Interviewer: The target is a bacterial PH domain-containing protein: MSKQSRFLCIGGFLNGSAVKDQGDSFICVENGKQVSYHKKEIFHQDSWHQDYYVCETTTEQQARNWVYDIRTD

The starting antibody Fv, numbered sequentially along each chain, is: VH: EVQLVESGAEVKKPGSSVKVSCKASGYTFRKYNIHWVRQAPGQGLEWMGGIITILGTTYYAQKFQGRVTITADESTSTAYMELSSLRSEDTAVYYCARSKIWEFTEMDVWGQGTTVTVSS VL: QSALTQPASVSGSLGQSVTISCTGTSSDPLLEDLFSWYQQHPGKAPNLMIYEDKRASGVSNRFSGSKSGNTASLTISGLQAEDEADYYCSSDAAPFTLVFGGGTKLTVL

Predicted structure:
């Protein structure tokens, strides 16, 4: 399995953006408000898993529901 | 075979709207982004916007903000781009293209292009 | 990248190498500023050649890509007549947007 270098952001201001590795978490500022993104491992329907940056306001279940059946090449 | 097939050529009057469809086949539609790129006669490629189909999030180039609407229908594996308030300078070939969700610049499959002609 | 600048044209003789440049202006700290390259023959849709430093499936190893700072380069070695085409770079413009360069016409002499 290739080392993951890009991470899809789920929820919040950066929803849908792909960012480089920011470590376990990072903070984004939107309209003067701080919003944090946290790296989460999400298992997909084929037992394949990938890390995502999930907004503090997005539940893990919401994130899982959105990306459940994504597969890599 | 992975394919994107676009709707047929359109001739439109200034001030009207056009909606181009892009039907995907040979892959799982929601797992790829769809981009819309246009090319005026003798000109370069111009990115208009796209949709992250799995999230439903749309993004638009500033130039087209307010005039372009991109949608997708999972049940028919079809993306749409609607451009309103058409002008003669919107005469172009309109392409759809797919990319992997986290590789926005990797547009690996393109539609055949839809010619839109705007004339009075 | 906010805007991408390419030379309008480049030329080379059969068997030679050419390099097409693509220069942006700035980057978002969250983005890797990844560049991709497309080839377009007249009347045809663009065709992905390079993304980052990797060749797309089926693309000849005569094509290679590199990046230094905000400048990406496409190098084509062993020029063949079929390489005569328009070439476009693309990159992230912001977290939510992409941009294309103006394109470079390659003429094979």
């Amino acid at each position: 399995m290739s080392k993951q270098s890009r991470f899809l952001c789920i929820g919040g201001f950066l929803n849908g953006s792909a960012v480089k590795d920011q470590g376990d978490s990072f903070i984004c500022v939107e309209n003067g408000k701080q919003v944090s993104y946290h790296k989460k491992e999400i298992f997909h329907q084929d037992s394949w898993h990938q890390d995502y940056y999930v907004c503090e306001t997005t539940t893990e279940q919401q994130a899982r529901n959105w990306v459940y059946d994504i597969r890599t090449d | 075979e992975v394919q994107l097939v676009e709707s047929g050529a359109e001739v439109k009057k200034p001030g009207s709207s056009v909606k181009v469809s892009c039907k995907a086949s040979g892959y799982t539609f929601r797992k790829y982004n769809i981009h819309w790129v246009r090319q005026a006669p003798g000109q370069g490629l111009e990115w208009m916007g796209g949709i992250i189909t799995i999230l439903g999030t749309t993004y638009y180039a500033q130039k087209f903000q307010g005039r372009v609407t991109i949608t997708a229908d999972e049940s028919t594996s079809t993306a749409y781009m609607e451009l309103s308030s058409l002008r003669s300078e919107d005469t172009a070939v309109y392409y759809c293209a797919r990319s992997k969700i986290w590789e926005f610049t990797e547009m690996d499959v393109w539609g055949q292009g839809t010619t839109v002609t705007v004339s009075s | 990248q906010s805007a991408l600048t390419q030379p309008a044209s480049v030329s080379g003789s059969l068997g030679q190498s050419v390099t097409i440049s693509c220069t942006g202006t700035s980057s978002d700290p969250l983005l890797e500023d990844l560049f991709s390259w497309y080839q377009q023959h007249p009347g045809k849709a663009p065709n992905l050649m390079i993304y980052e430093d990797k060749r797309a499936s089926g693309v000849s190893n005569r094509f290679s890509g590199s990046k230094s700072g905000n400048t990406a380069s496409l190098t084509i070695s062993g020029l063949q007549a079929e390489d005569e085409a328009d070439y476009y770079c693309s990159s992230d413009a912001a977290p939510f947007t992409l941009v294309f360069g103006g394109g470079t016409k390659l003429t094979v002499l």

What does the site look like?

Designer: The heavy chain meets the target's helical Trp66, Asp69 and Ile70, along with Leu8, Asn15 and Gly16. The light chain covers target Leu14, Val19, Lys20 and Phe26, and both chains reach target Arg6. Every verdict on binding, like every structure here, comes from computation rather than measurement.

Interviewer: What happens with light-chain Leu31→Val/Phe96→Thr?

Designer: Predicted binding is essentially unchanged, so the start remains the parent, the design we build on. Both original side chains only graze the target. Light-chain Thr96 rests against target Ser17, while the pose shifts and some heavy-chain packing is lost.

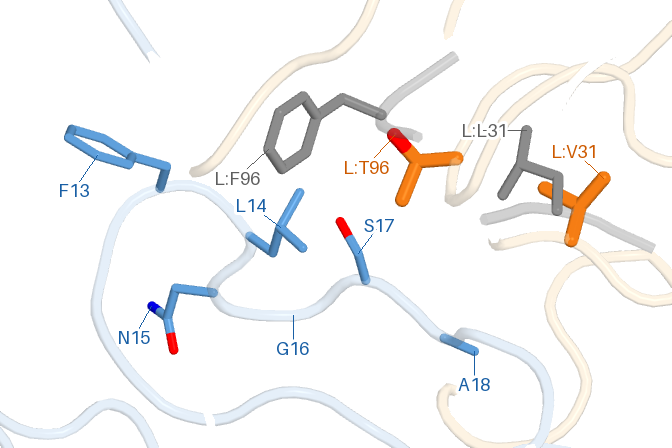
Light-chain Leu31→Val/Phe96→Thr near target Leu14 and Ser17, with old side chains gray, new ones orange and target residues blue. These views use one predicted model apiece and draw its polar contacts as dashes; the text counts only contacts that most of the models share.

Interviewer: And heavy-chain Trp102→Glu/light-chain Phe96→Leu?

Designer: The modelled interaction gets stronger, and this becomes the parent. Heavy-chain 102 trades contact with target Gln50 for packing against Leu8 and a salt bridge to Arg71. Light-chain Leu96 settles against target Ser17. The charge pairing plausibly helps, but the pose shifts and neither change is isolated.

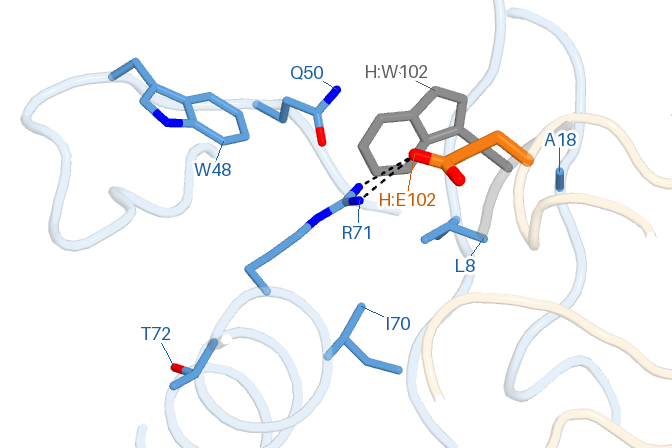
Heavy-chain Trp102→Glu with target Leu8, Gln50 and Arg71.

Interviewer: What about heavy-chain Leu55→Phe/light-chain Leu31→Val?

Designer: This is expected to be a stronger binder, and both changes carry forward. Heavy-chain Leu55 only skims the target, whereas Phe55 lies against target Asn15, Trp66 and Ile70. Light-chain 31 stays peripheral. The larger ring may fill that mostly hydrophobic patch better, though the gain belongs to the pair.

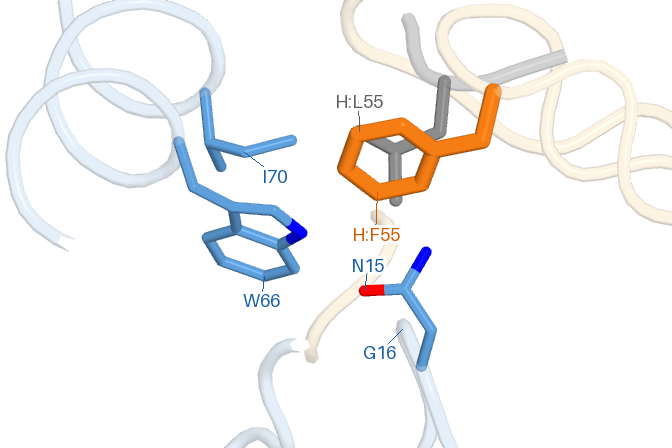
Heavy-chain Leu55→Phe with target Asn15, Trp66 and Ile70.

Interviewer: How does heavy-chain Ile54→Val/light-chain Leu96→Phe fare?

Designer: Predicted binding is reduced, so the parent stays. The shorter valine keeps target Ile70 but loses Asp69, and neighbouring heavy-chain Phe55 loses target Ile70. Light-chain Phe96 adds contact with target Leu14, apparently without making up for looser packing along the helix.

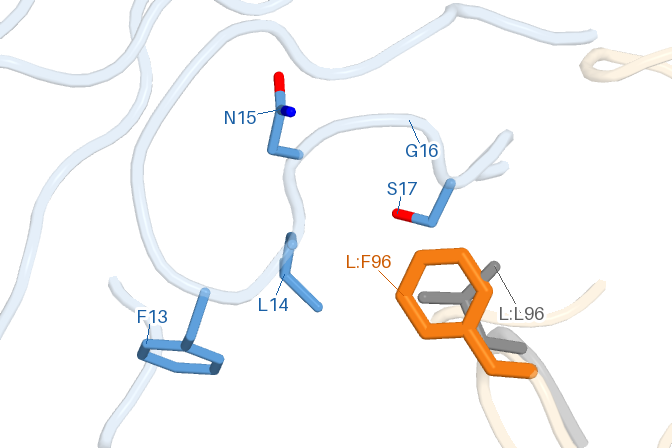
Light-chain Leu96→Phe with target Leu14 and Ser17.

Interviewer: And heavy-chain Ile101→Gln?

Designer: That is expected to hurt, and it is dropped. This CDR-H3 isoleucine sits against target Leu8 and Gly16, while glutamine touches Ile70 instead. Light-chain Glu32 also loses its salt bridge to target Arg6. A polar amide seems a poor substitute for hydrophobic packing here.

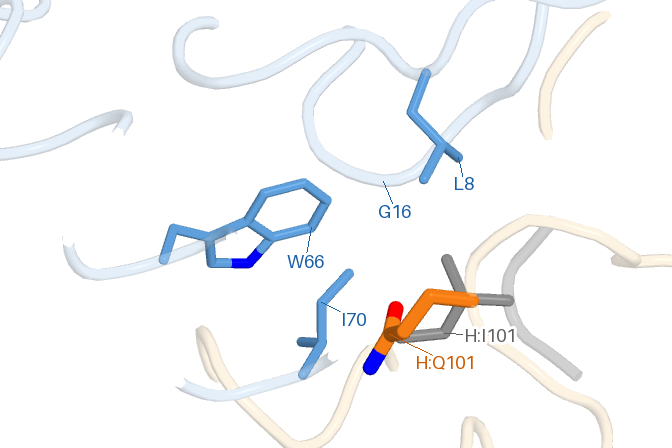
Heavy-chain Ile101→Gln with target Leu8, Gly16 and Ile70.

Interviewer: What comes of heavy-chain Arg30→His/light-chain Pro95→Ala?

Designer: The modelled interaction gets much weaker. In the parent, which we keep, heavy-chain Arg30 hydrogen-bonds to the backbone of target Asp69, and light-chain Pro95 leans on target Leu14. The variant cannot be placed reliably, so its contacts offer no explanation.

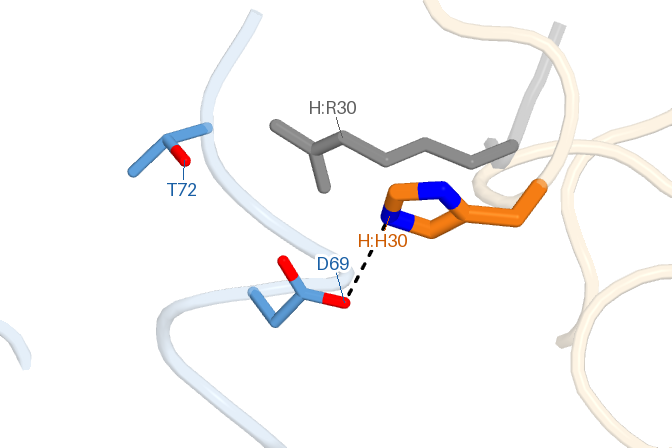
Heavy-chain Arg30→His with target Asp69 and Thr72.

Interviewer: What about light-chain Pro95→Arg?

Designer: It is predicted to weaken binding sharply and is set aside. The pose is again uncertain, but this step isolates the position. Proline may matter both for touching target Leu14 and for holding CDR-L3 in shape, which a flexible, charged arginine would do poorly.

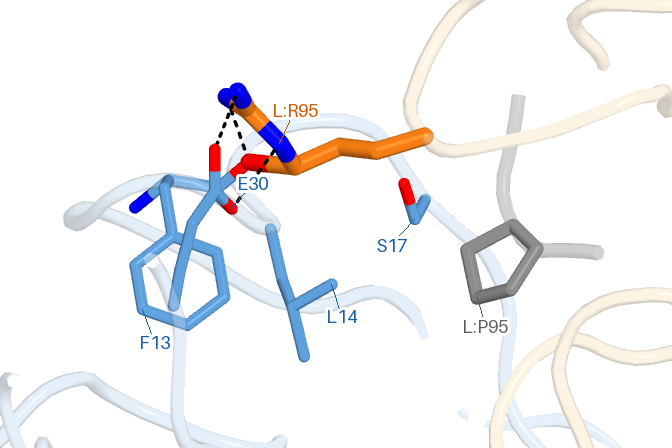
Light-chain Pro95→Arg with target Phe13, Leu14 and Glu30.

Interviewer: And light-chain Tyr51→Phe?

Designer: Predicted binding is about the same, and the parent stands. Removing the hydroxyl from this framework residue removes its hydrogen bond to target Arg6. That bond looks dispensable, perhaps because acidic binder residues already engage the arginine.

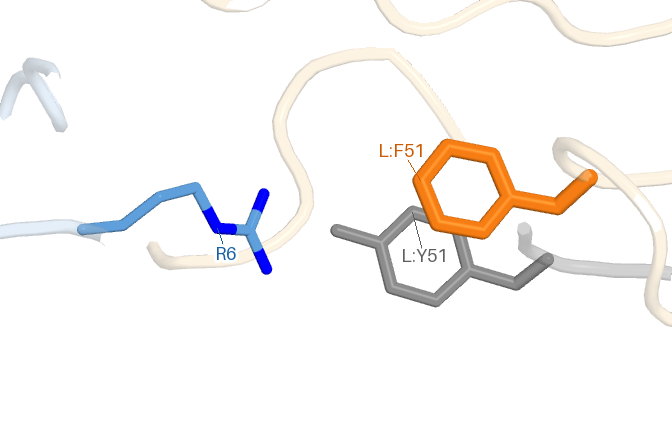
Light-chain Tyr51→Phe with target Arg6.

Interviewer: How about heavy-chain Ile52→Glu/light-chain Glu32→Ser?

Designer: This is expected to be a far weaker binder, so neither change is kept. Heavy-chain 52 loosens against target Gly16, and light-chain 32 gives up a hydrogen bond to target Ser5 and a salt bridge to Arg6. The pose shifts, and heavy-chain Glu103 loses its bridge to that arginine too. Lost packing and lost charge pairing could both contribute.

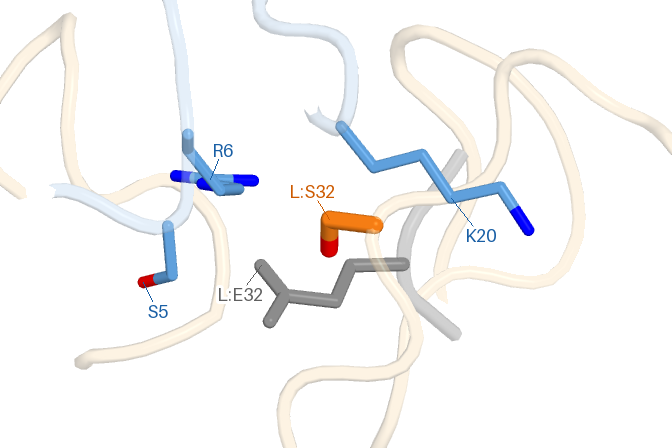
Light-chain Glu32→Ser with target Ser5, Arg6 and Lys20.

Interviewer: What does heavy-chain Thr53→Pro do?

Designer: Predicted binding is improved, making this the new parent. Neither residue keeps a stable contact with the target, so the effect looks indirect, perhaps through a stiffer CDR-H2. Heavy-chain Phe55 gains target Gly16. Heavy-chain Arg30 switches to a salt bridge with target Asp69, whose backbone now bonds to heavy-chain Lys31, although some packing elsewhere is lost.

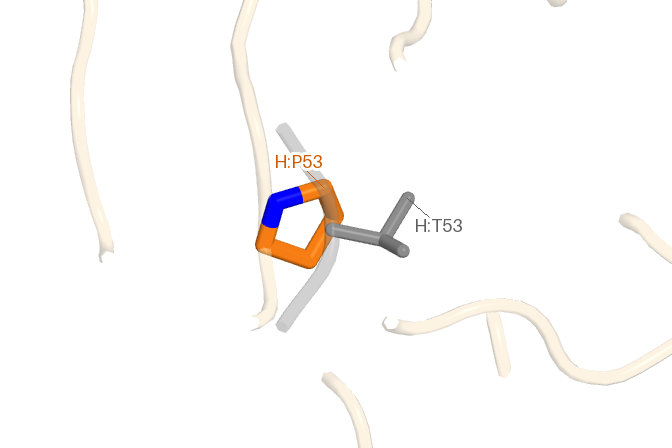
Heavy-chain Thr53→Pro, with no target residue near enough to be drawn.

Interviewer: And heavy-chain Glu102→Tyr/light-chain Pro95→His?

Designer: The pair is expected to hurt badly, and the parent stays. Tyrosine lies against target Ile70 and Arg71 but cannot form glutamate's salt bridge, and the backbone hydrogen bond to target Arg6 goes too. Histidine still touches target Leu14, though it lacks proline's rigidity. Either change could be responsible.

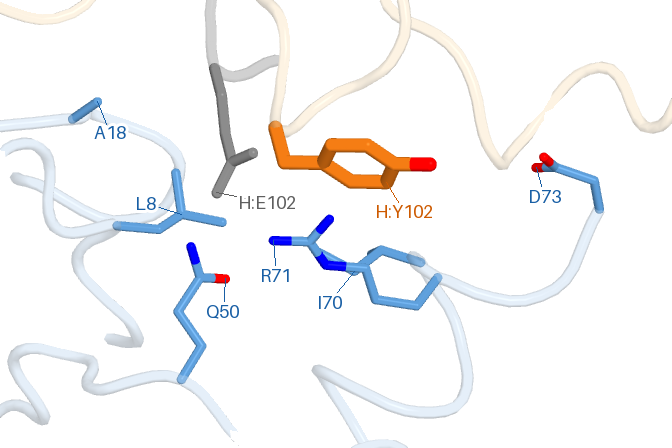
Heavy-chain Glu102→Tyr with target Ile70 and Arg71.

Interviewer: What happens with heavy-chain Glu102→Trp/light-chain Leu34→Tyr?

Designer: The modelled interaction gets weaker, so both are dropped. Tryptophan spreads across target Leu8, Tyr52, Ile70 and Arg71, and light-chain Tyr34 presses against target Arg6. Yet the salt bridges from heavy-chain 102 to target Arg71 and from light-chain Glu32 to target Arg6 disappear. Extra packing apparently does not replace them.

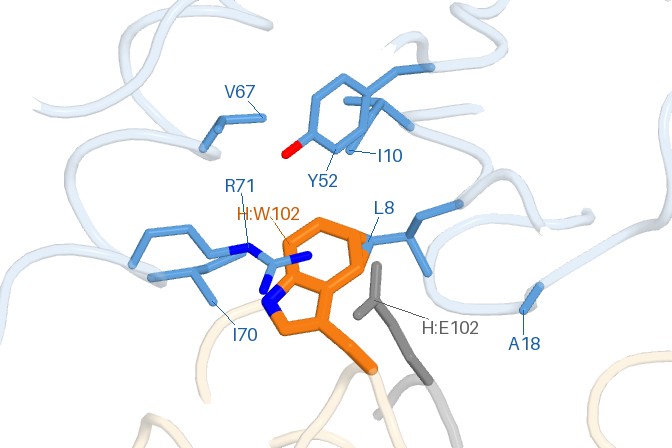
Heavy-chain Glu102→Trp with target Leu8, Tyr52, Ile70 and Arg71.

Interviewer: How does heavy-chain Phe55→Ile/light-chain Leu30→Phe fare?

Designer: Predicted binding holds roughly level, and the parent is retained. Light-chain Phe30 preserves leucine's contacts with target Val19, Gln22 and Phe26, and its backbone bond to target Lys20. Heavy-chain Ile55 keeps target Asn15 and Trp66 but loses Gly16 and Ile70. Together, these hydrophobic swaps seem tolerated.

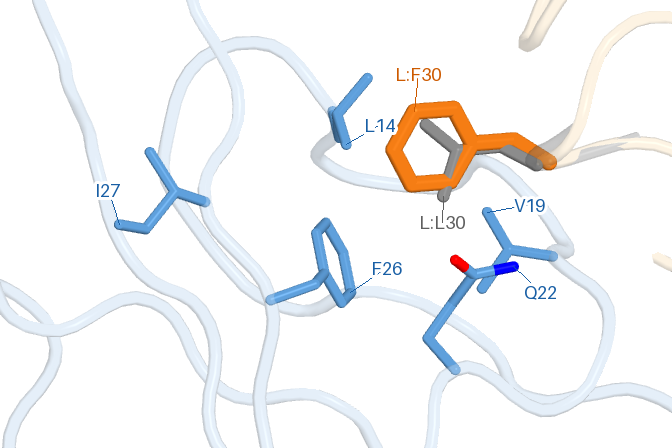
Light-chain Leu30→Phe with target Val19, Gln22 and Phe26.

Interviewer: What about heavy-chain Ile101→Gly/Glu103→Phe?

Designer: Predicted binding is greatly reduced, so the parent stays. Glycine has no side chain to reach target Gly16, and phenylalanine merely brushes target Arg6 where glutamate forms a salt bridge. Glycine may also loosen CDR-H3, but this step cannot separate those effects.

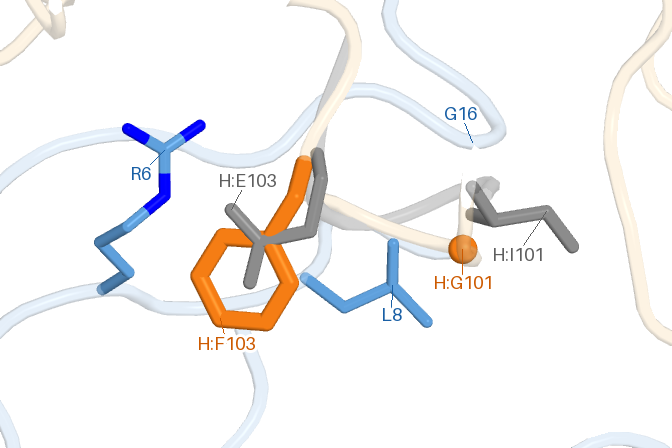
Heavy-chain Ile101→Gly/Glu103→Phe with target Arg6, Leu8 and Gly16.

Interviewer: And light-chain Leu30→Thr/Leu96→Ile?

Designer: This is predicted to weaken binding severely and is not kept. Light-chain Thr30 loses leucine's hold on target Val19, Lys20, Gln22 and Phe26, while light-chain Ile96 keeps target Ser17 but loses Leu14. Salt bridges to target Arg6 also vanish. Threonine may be too small and polar for its patch, though it is not tested alone.

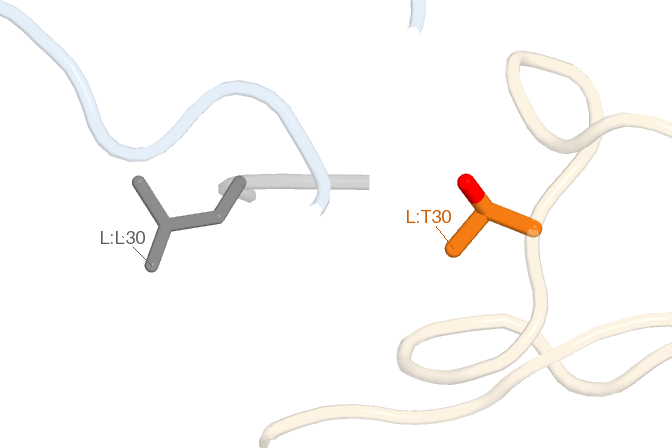
Light-chain Leu30→Thr, with the old binder laid onto the new pose and no target residue near enough to be drawn.

Interviewer: Which design comes out best overall?

Designer: The one with heavy-chain Thr53→Pro/Leu55→Phe/Trp102→Glu and light-chain Leu31→Val/Phe96→Leu. It is expected to be a much stronger binder than the start, with moderate confidence in its modelled interface.

Its sequence is: VH: EVQLVESGAEVKKPGSSVKVSCKASGYTFRKYNIHWVRQAPGQGLEWMGGIIPIFGTTYYAQKFQGRVTITADESTSTAYMELSSLRSEDTAVYYCARSKIEEFTEMDVWGQGTTVTVSS VL: QSALTQPASVSGSLGQSVTISCTGTSSDPLVEDLFSWYQQHPGKAPNLMIYEDKRASGVSNRFSGSKSGNTASLTISGLQAEDEADYYCSSDAAPLTLVFGGGTKLTVL

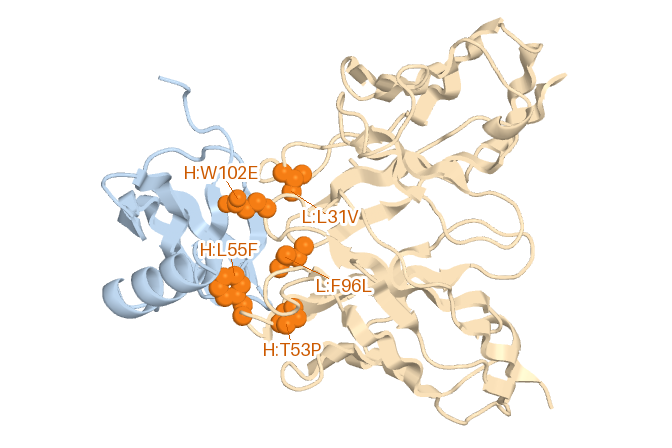
The whole final complex, with the target pale blue, the binder pale orange and side chains that differ from the start as orange spheres.

Interviewer: So what does this target want from a binder?

Designer: The predictions favor acids facing its arginines: heavy-chain Glu102 at target Arg71, and heavy-chain Glu103 and light-chain Glu32 at target Arg6. Basic heavy-chain Arg30 and Lys31 complement target Asp69 and Asp73.

They also favor hydrophobic packing: heavy-chain Ile52 and Ile101 over target Gly16, heavy-chain Ile54 and Phe55 against the helix, and light-chain Leu96 beside target Leu14 and Ser17. Light-chain 30 suits leucine or phenylalanine next to target Val19 and Phe26. Prolines at heavy-chain 53 and light-chain 95 are preferred, probably for loop shape.

They argue against replacing light-chain Pro95 or making heavy-chain 101 polar. With less certainty, because those changes come in pairs, they also argue against trading the acids for aromatic bulk or shrinking the hydrophobic contacts at heavy-chain 54 and light-chain 30.